Designing a helical minibinder for Setaria Clot

The site on the thioredoxin-like protein Clot, from Setaria, is largely loop, mixing acidic and small polar residues with a few hydrophobic ones. A binder must cover those nonpolar patches while repaying the polar groups for the water they lose. All structures and binding verdicts here are computed, and none has experimental backing.

Target sequence: MTVLKVDATLADFSAHFDRLIASPAAASDGKLKLLLFLADREPGSSLTWCPDCNVAEPVIYERLEALQGRDAVLLRAYVGDKPTWRDPAHPWREDPKFGIKGVPTLIRWENGGAAARLGDEEAHLKDKVDALLGVGGN

Starting binder: QQLSAEERRQLEQVAERLEALYQAGSEDAYYEYLVEAYRDMTAKMRRRFYEEYWDDFYALYRRLRAARRQ

In silico complex, binder last:
Amino acid sequence: MTVLKVDATLADFSAHFDRLIASPAAASDGKLKLLLFLADREPGSSLTWCPDCNVAEPVIYERLEALQGRDAVLLRAYVGDKPTWRDPAHPWREDPKFGIKGVPTLIRWENGGAAARLGDEEAHLKDKVDALLGVGGN
Amino acid sequence: QQLSAEERRQLEQVAERLEALYQAGSEDAYYEYLVEAYRDMTAKMRRRFYEEYWDDFYALYRRLRAARRQ
């Protein structure tokens, strides 16, 4: 199983999203498509300004690495610093495709939309992450 | 809702441990404990910790990192 991880900011998210997730070629390649919206990190550190993100990320990556039988694309979208994110006009809060209300938010993208999502109260829960990834289905 | 006396004591113990790790200059241990302690809190404790403590301890982590740079 191969996971392609790509990091995006506000400046380049649309280009990465179109190329890796939404394009006709990407939509038909059979890979699991994931969007993970996160608080920005301290440079050179795993620590972010959002403690929920700090707890959720290791769980998400552990469960994704344990996944079998399907390649995945993980687009990690950094929302900016805390003041940038707290602006109610933040582009990803207003975009109806995503409508992000908090970080972290994990989305499985299928058929041109968010097929499943976990918000900041759920993204650290192993069983919820497994269910979003499709692990443990029948 | 208000934290119990035990929950408040637990948050105070976390703060004391983080201060000790900060004074020892232990960046990696500070980072590990900060994330681990928050993960182990109840949802009610995490909300209180975020509201009253998190910004301070995040700033101390940033100071530890700046002090390590030579």

The starting binder has no reliable predicted pose. Each variant is built on the best design so far, called the template, and compared with it.

Variant 1. In the computational screen, Y38R/R39Q is predicted to weaken binding. The mutations replace an aromatic ring and its charged neighbor in binder helix 2. Neither design docks convincingly, so contacts cannot explain the difference, and the template stays.

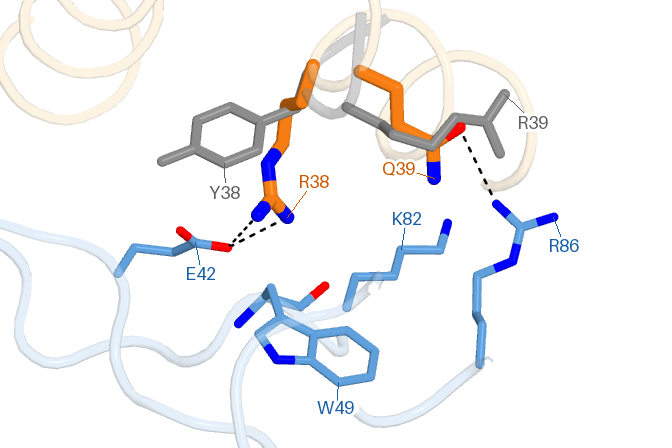
Y38R/R39Q near target E42, W49, K82 and R86, with the old binder laid onto the new pose, old side chains gray, new ones orange and target residues blue. Here and below, any dashes link polar atoms that lie close in one sampled model; the text counts only contacts that most of the models share.

Variant 2. Against the template, Y50K greatly raises predicted affinity. A defined pose appears, with K50 in helix 3 lying against target P51 and forming a salt bridge with D52. Lysine plausibly suits this spot by offering a hydrocarbon stem to the proline and a compact positive tip to the carboxylate. This becomes the template.

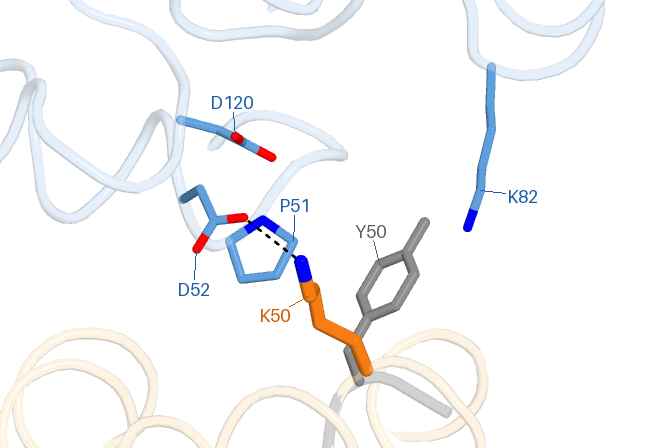
Y50K with target P51, D52, K82 and D120.

Variant 3. If Y38L/R46G is introduced, the predicted verdict is severe impairment. In the template, binder Y38 covers target P51, D52 and V55 and hydrogen-bonds to D52, while binder R46 hydrogen-bonds to H124. Neither replacement side chain can make such bonds, and the pose becomes unreliable. Either mutation could be responsible.

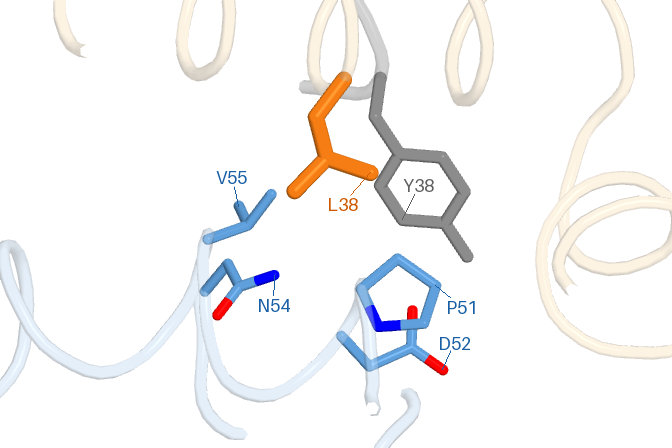
Y38L near target P51, D52, N54 and V55, with the variant laid onto the earlier pose.

Variant 4. For R62K, we expect binding on par with the template's. Lysine in helix 3 still rests against target E42 but loses arginine's salt bridge to it, suggesting that this pairing contributes little. The template keeps R62.

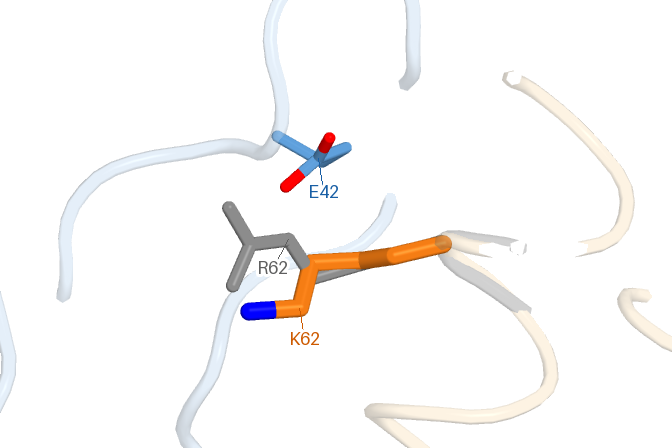
R62K with target E42.

Variant 5. With R46Y in place, the binder is predicted to hold the target far more loosely. The hydrogen bond from helix 3 to target H124 disappears along with any dependable pose. This single mutation shows that position 46 matters, perhaps for arginine's reach or charge.

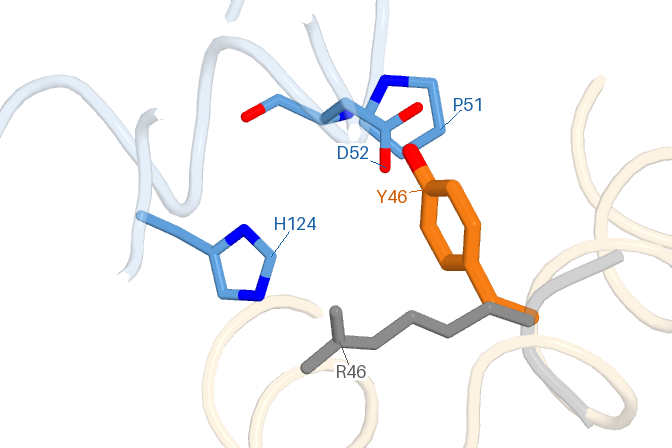
R46Y near target P51, D52 and H124, with the variant laid onto the earlier pose.

Variant 6. The modelled complex bearing V35L is likely much looser than the template's. Valine in helix 2 touches target N54, and leucine reaches V55 as well. However, binder Y31 loses target S46, R46 loses H124, and W54 loses W49. The larger side chain may push the helices out of position.

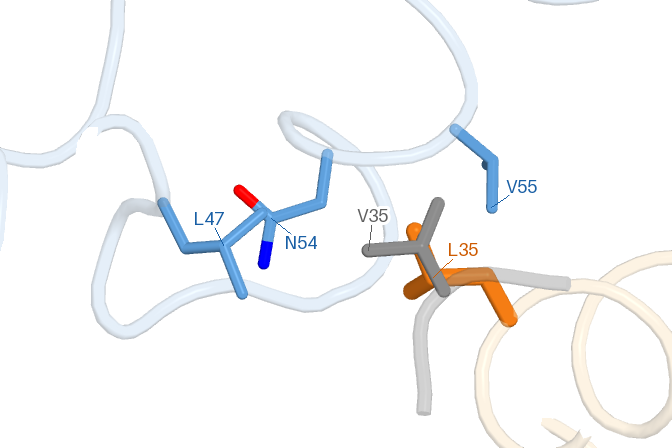
V35L with target L47, N54 and V55.

Variant 7. In the screen, K50R is predicted to weaken binding sharply. Arginine keeps both the contact with target P51 and the salt bridge to D52, so the contacts do not explain the loss. Positive charge alone appears insufficient here.

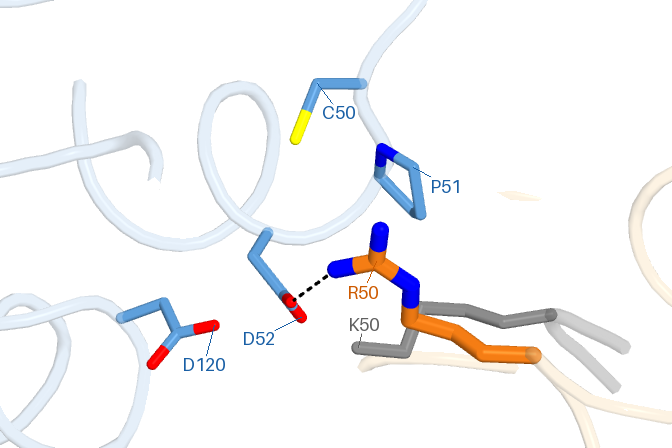
K50R with target C50, P51, D52 and D120.

Variant 8. Relative to the template, Y38E/R46D greatly lowers predicted affinity. Binder Y38 had engaged target P51, D52 and V55, and R46 had bonded to H124; now no trustworthy pose remains. Carboxylates near target D52 may be repelled, although uncharged replacements at these positions also lost the pose.

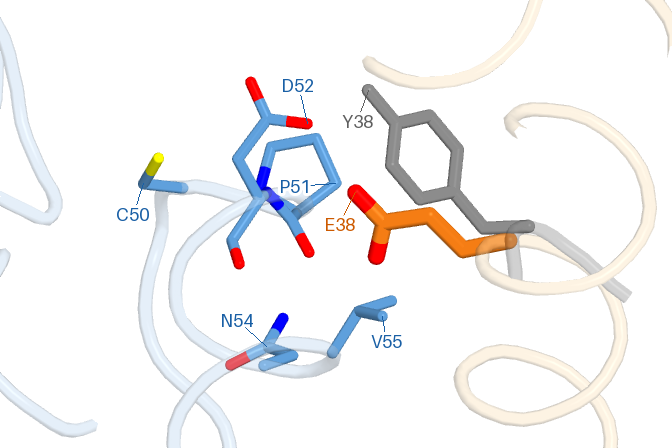
Y38E near target P51, D52, N54 and V55, with the variant laid onto the earlier pose.

Variant 9. If Y31D/R65L is introduced, the predicted verdict is improvement. In helix 2, D31 keeps tyrosine's contact with target L47 but not with S46. In helix 3, L65 still lies against E42 and S45, giving up arginine's salt bridge to E42 and hydrogen bond to the P43 backbone. Binder Y58 also leaves L47. These losses do not explain the gain, and neither mutation can be credited alone. Both enter the template.

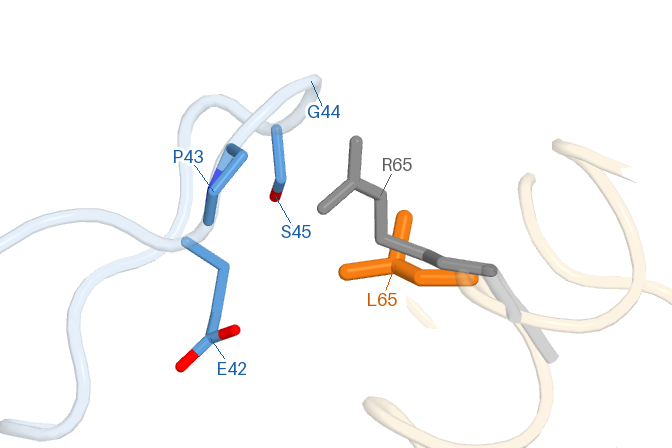
R65L with target E42, P43, G44 and S45.

Variant 10. For L34N/Y61P, we expect binding far weaker than the template's. Binder L34 only grazed target L47, whereas Y61 lay against S45 and L47 and hydrogen-bonded to S45. Neither replacement holds a contact. Binder Y58 shifts from T48 and W49 to L47, and R39 leaves V55. Proline probably distorts helix 3, though N34 may also disturb the fold.

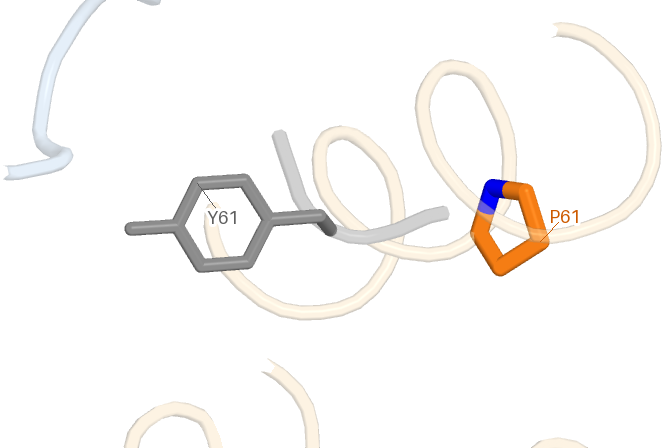
Y61P, with the old binder laid onto the new pose and no target residue close enough to draw.

Variant 11. With K50M in place, the binder is predicted to hold the target more loosely. Methionine preserves the contact with target P51 but cannot pair with D52. Elsewhere, binder D31 gains a hydrogen bond to S46 and L65 leaves E42. Together with K50R, this suggests that both lysine's charge and its shape matter.

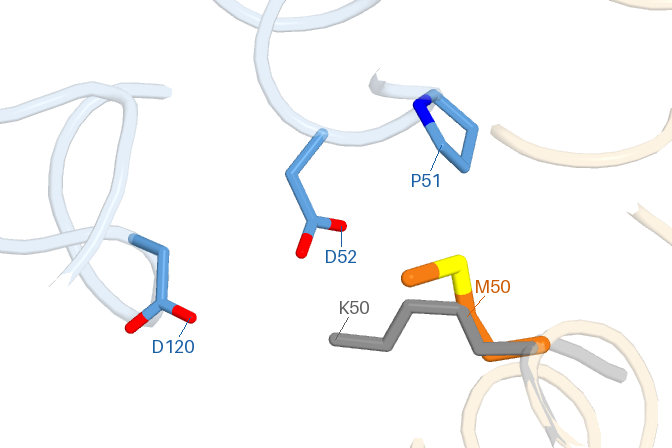
K50M with target P51, D52 and D120.

Variant 12. The modelled complex bearing Y38F/R69Q is likely much looser than the template's. Binder F38 stays on target P51 and D52 but loses the hydrogen bond to D52 and the contact with V55. Position 69, at the end of helix 3, merely brushes P43 either way. The missing hydroxyl is the likelier cause, though it is not tested alone.

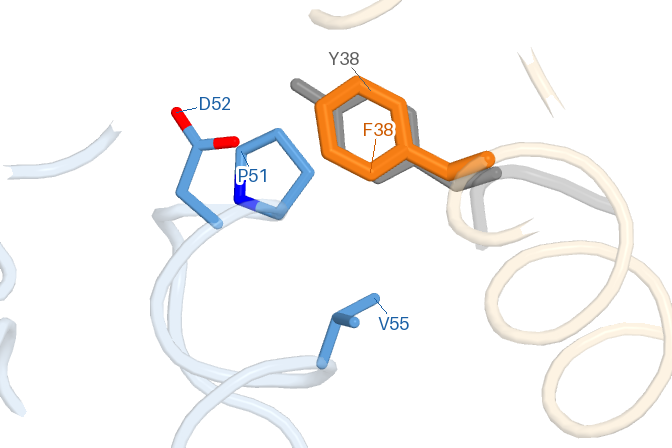
Y38F with target P51, D52 and V55.

Variant 13. In the screen, D31L/R62A is predicted to weaken binding greatly. Binder position 31 loses target L47, and position 62 loses all contact with E42. A new salt bridge from binder R47 to E121 does not compensate. Even beside a target leucine, a more hydrophobic residue does not guarantee packing.

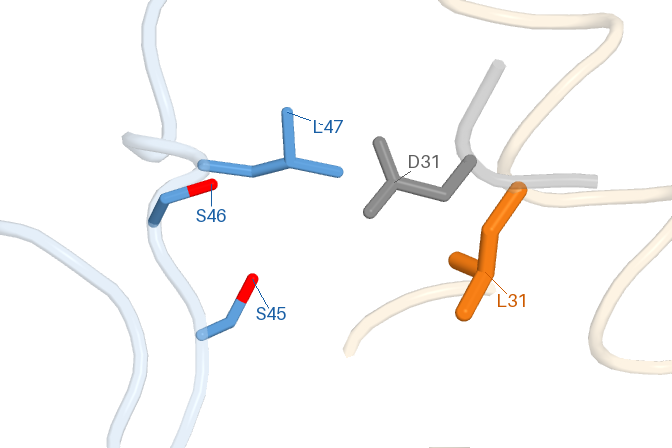
D31L with target S45, S46 and L47.

Variant 14. Against the template, W54Y/R62L raises predicted affinity. In helix 3, W54 lay against target W49 and P51 and hydrogen-bonded to the W49 backbone. Y54 keeps that packing, adds C50, and bonds instead to the T48 backbone and N54. L62 drops the salt bridge and only skims E42. Binder D31 gains a hydrogen bond to S46, R47 pairs with E121 and K50 with D120, while L65 leaves E42. The slimmer, hydroxyl-tipped ring may seat the helix better, but its effect is not isolated. Both mutations are carried forward.

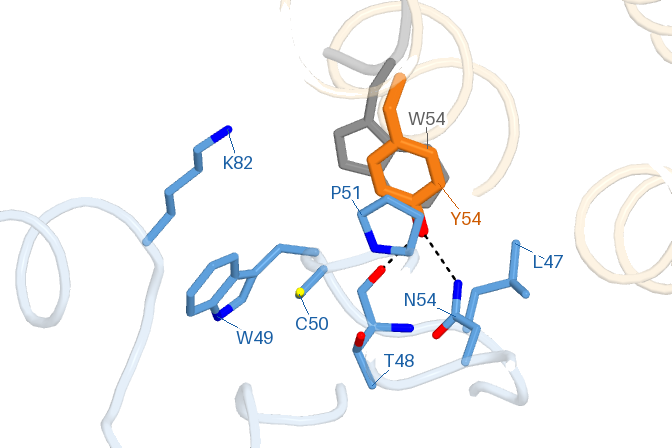
W54Y with target T48, W49, C50, P51 and N54.

Variant 15. If Y54W/Y61L is introduced, the predicted verdict is impairment. Tryptophan resumes its earlier contacts, giving up target T48, C50 and N54. L61 keeps L47 but loses tyrosine's packing on S45 and hydrogen bonds to S45 and S46. Binder D31 also loses its bond to S46. This fits a preference for hydroxyl-bearing rings along the loop, without showing which position matters more.

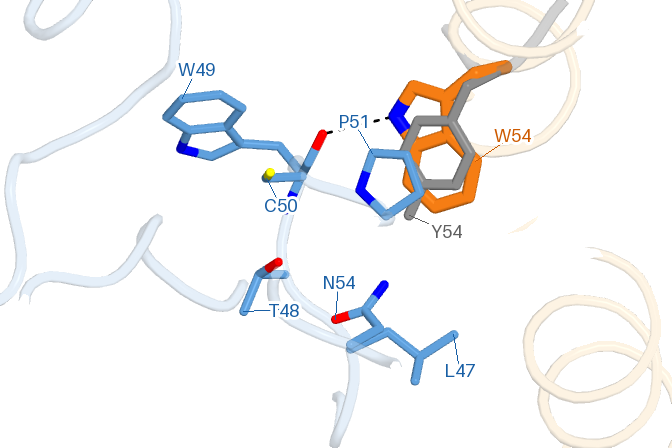
Y54W with target T48, W49, C50, P51 and N54.

Variant 16. For R69H, we expect binding comparable to the template's. In this template, R69 hydrogen-bonds to the backbone of target P43, while histidine makes no lasting contact. That peripheral bond seems dispensable, and the template is unchanged.

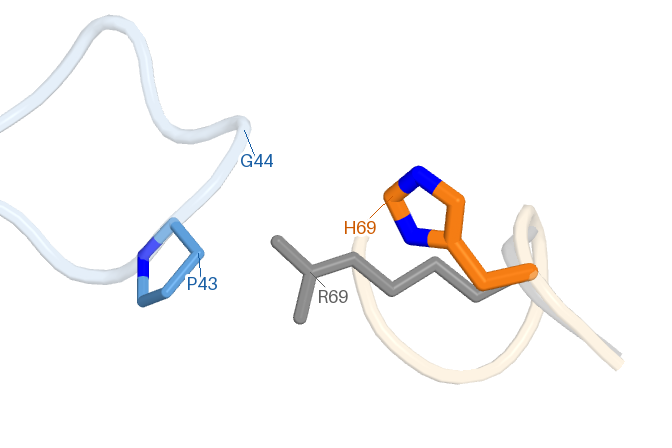
R69H with target P43 and G44.

Variant 17. With D31E/Y58K in place, the binder is predicted to hold the target about as before. E31 preserves the contacts with target S46 and L47. In helix 3, K58 trades tyrosine's packing on L47, T48 and W49 for a salt bridge to E42. Binder R47 loses E121, Y54 loses C50, and Y61 loses its bond to S45. The new pairing may offset these losses, but the mutations are not kept.

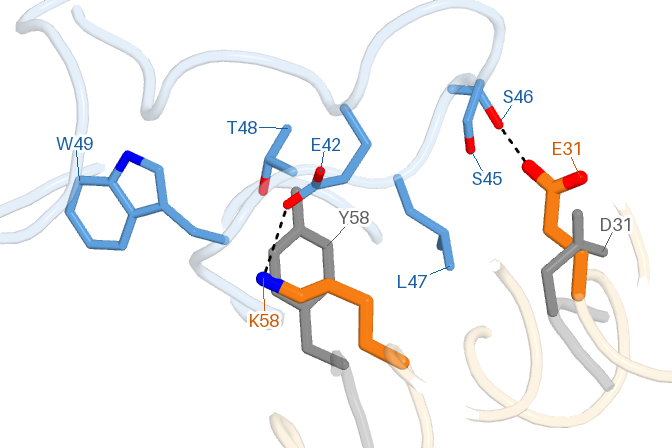
D31E/Y58K with target E42, S46, L47, T48 and W49.

The best design is variant 14, which carries Y31D/Y50K/W54Y/R62L/R65L. It has a confidently modelled interface and is predicted to bind far better than the start.

Final binder: QQLSAEERRQLEQVAERLEALYQAGSEDAYDEYLVEAYRDMTAKMRRRFKEEYYDDFYALYLRLLAARRQ

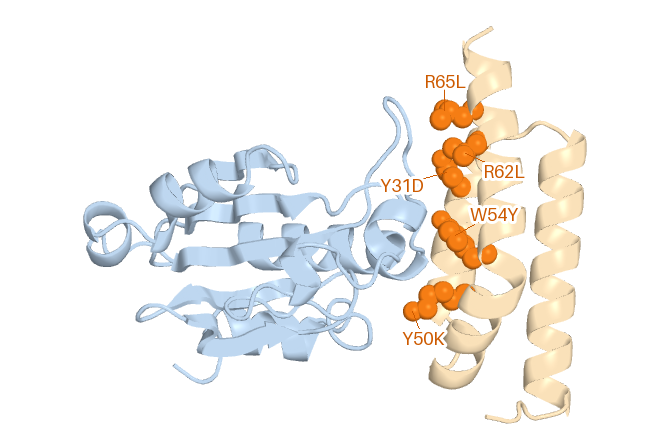
The final complex, with the target pale blue, the binder pale orange and side chains that differ from the start as orange spheres.

The predictions favor a binder anchored around target P51 and D52. Binder position 50 wants lysine, which rests on P51 and pairs with D52 and D120. Position 38 appears to want tyrosine, covering P51 and V55 while bonding to D52. Position 35 does better with valine than leucine, and R46 is worth keeping even though the final model does not show its H124 bond.

Along the target's S45 to C50 stretch, the favored arrangement has tyrosines at binder positions 54 and 61, combining ring packing with hydrogen bonds, and an acidic residue at 31, although this evidence comes from paired mutations. Binder R47 and D55 add salt bridges to target E121 and K82, but neither is tested. Positions 58 and 69 look more tolerant, and positions 62 and 65 need no salt bridge to E42.

The predictions argue against arginine or methionine at binder position 50, extra bulk at 35, replacing Y38 or R46, and proline within helix 3.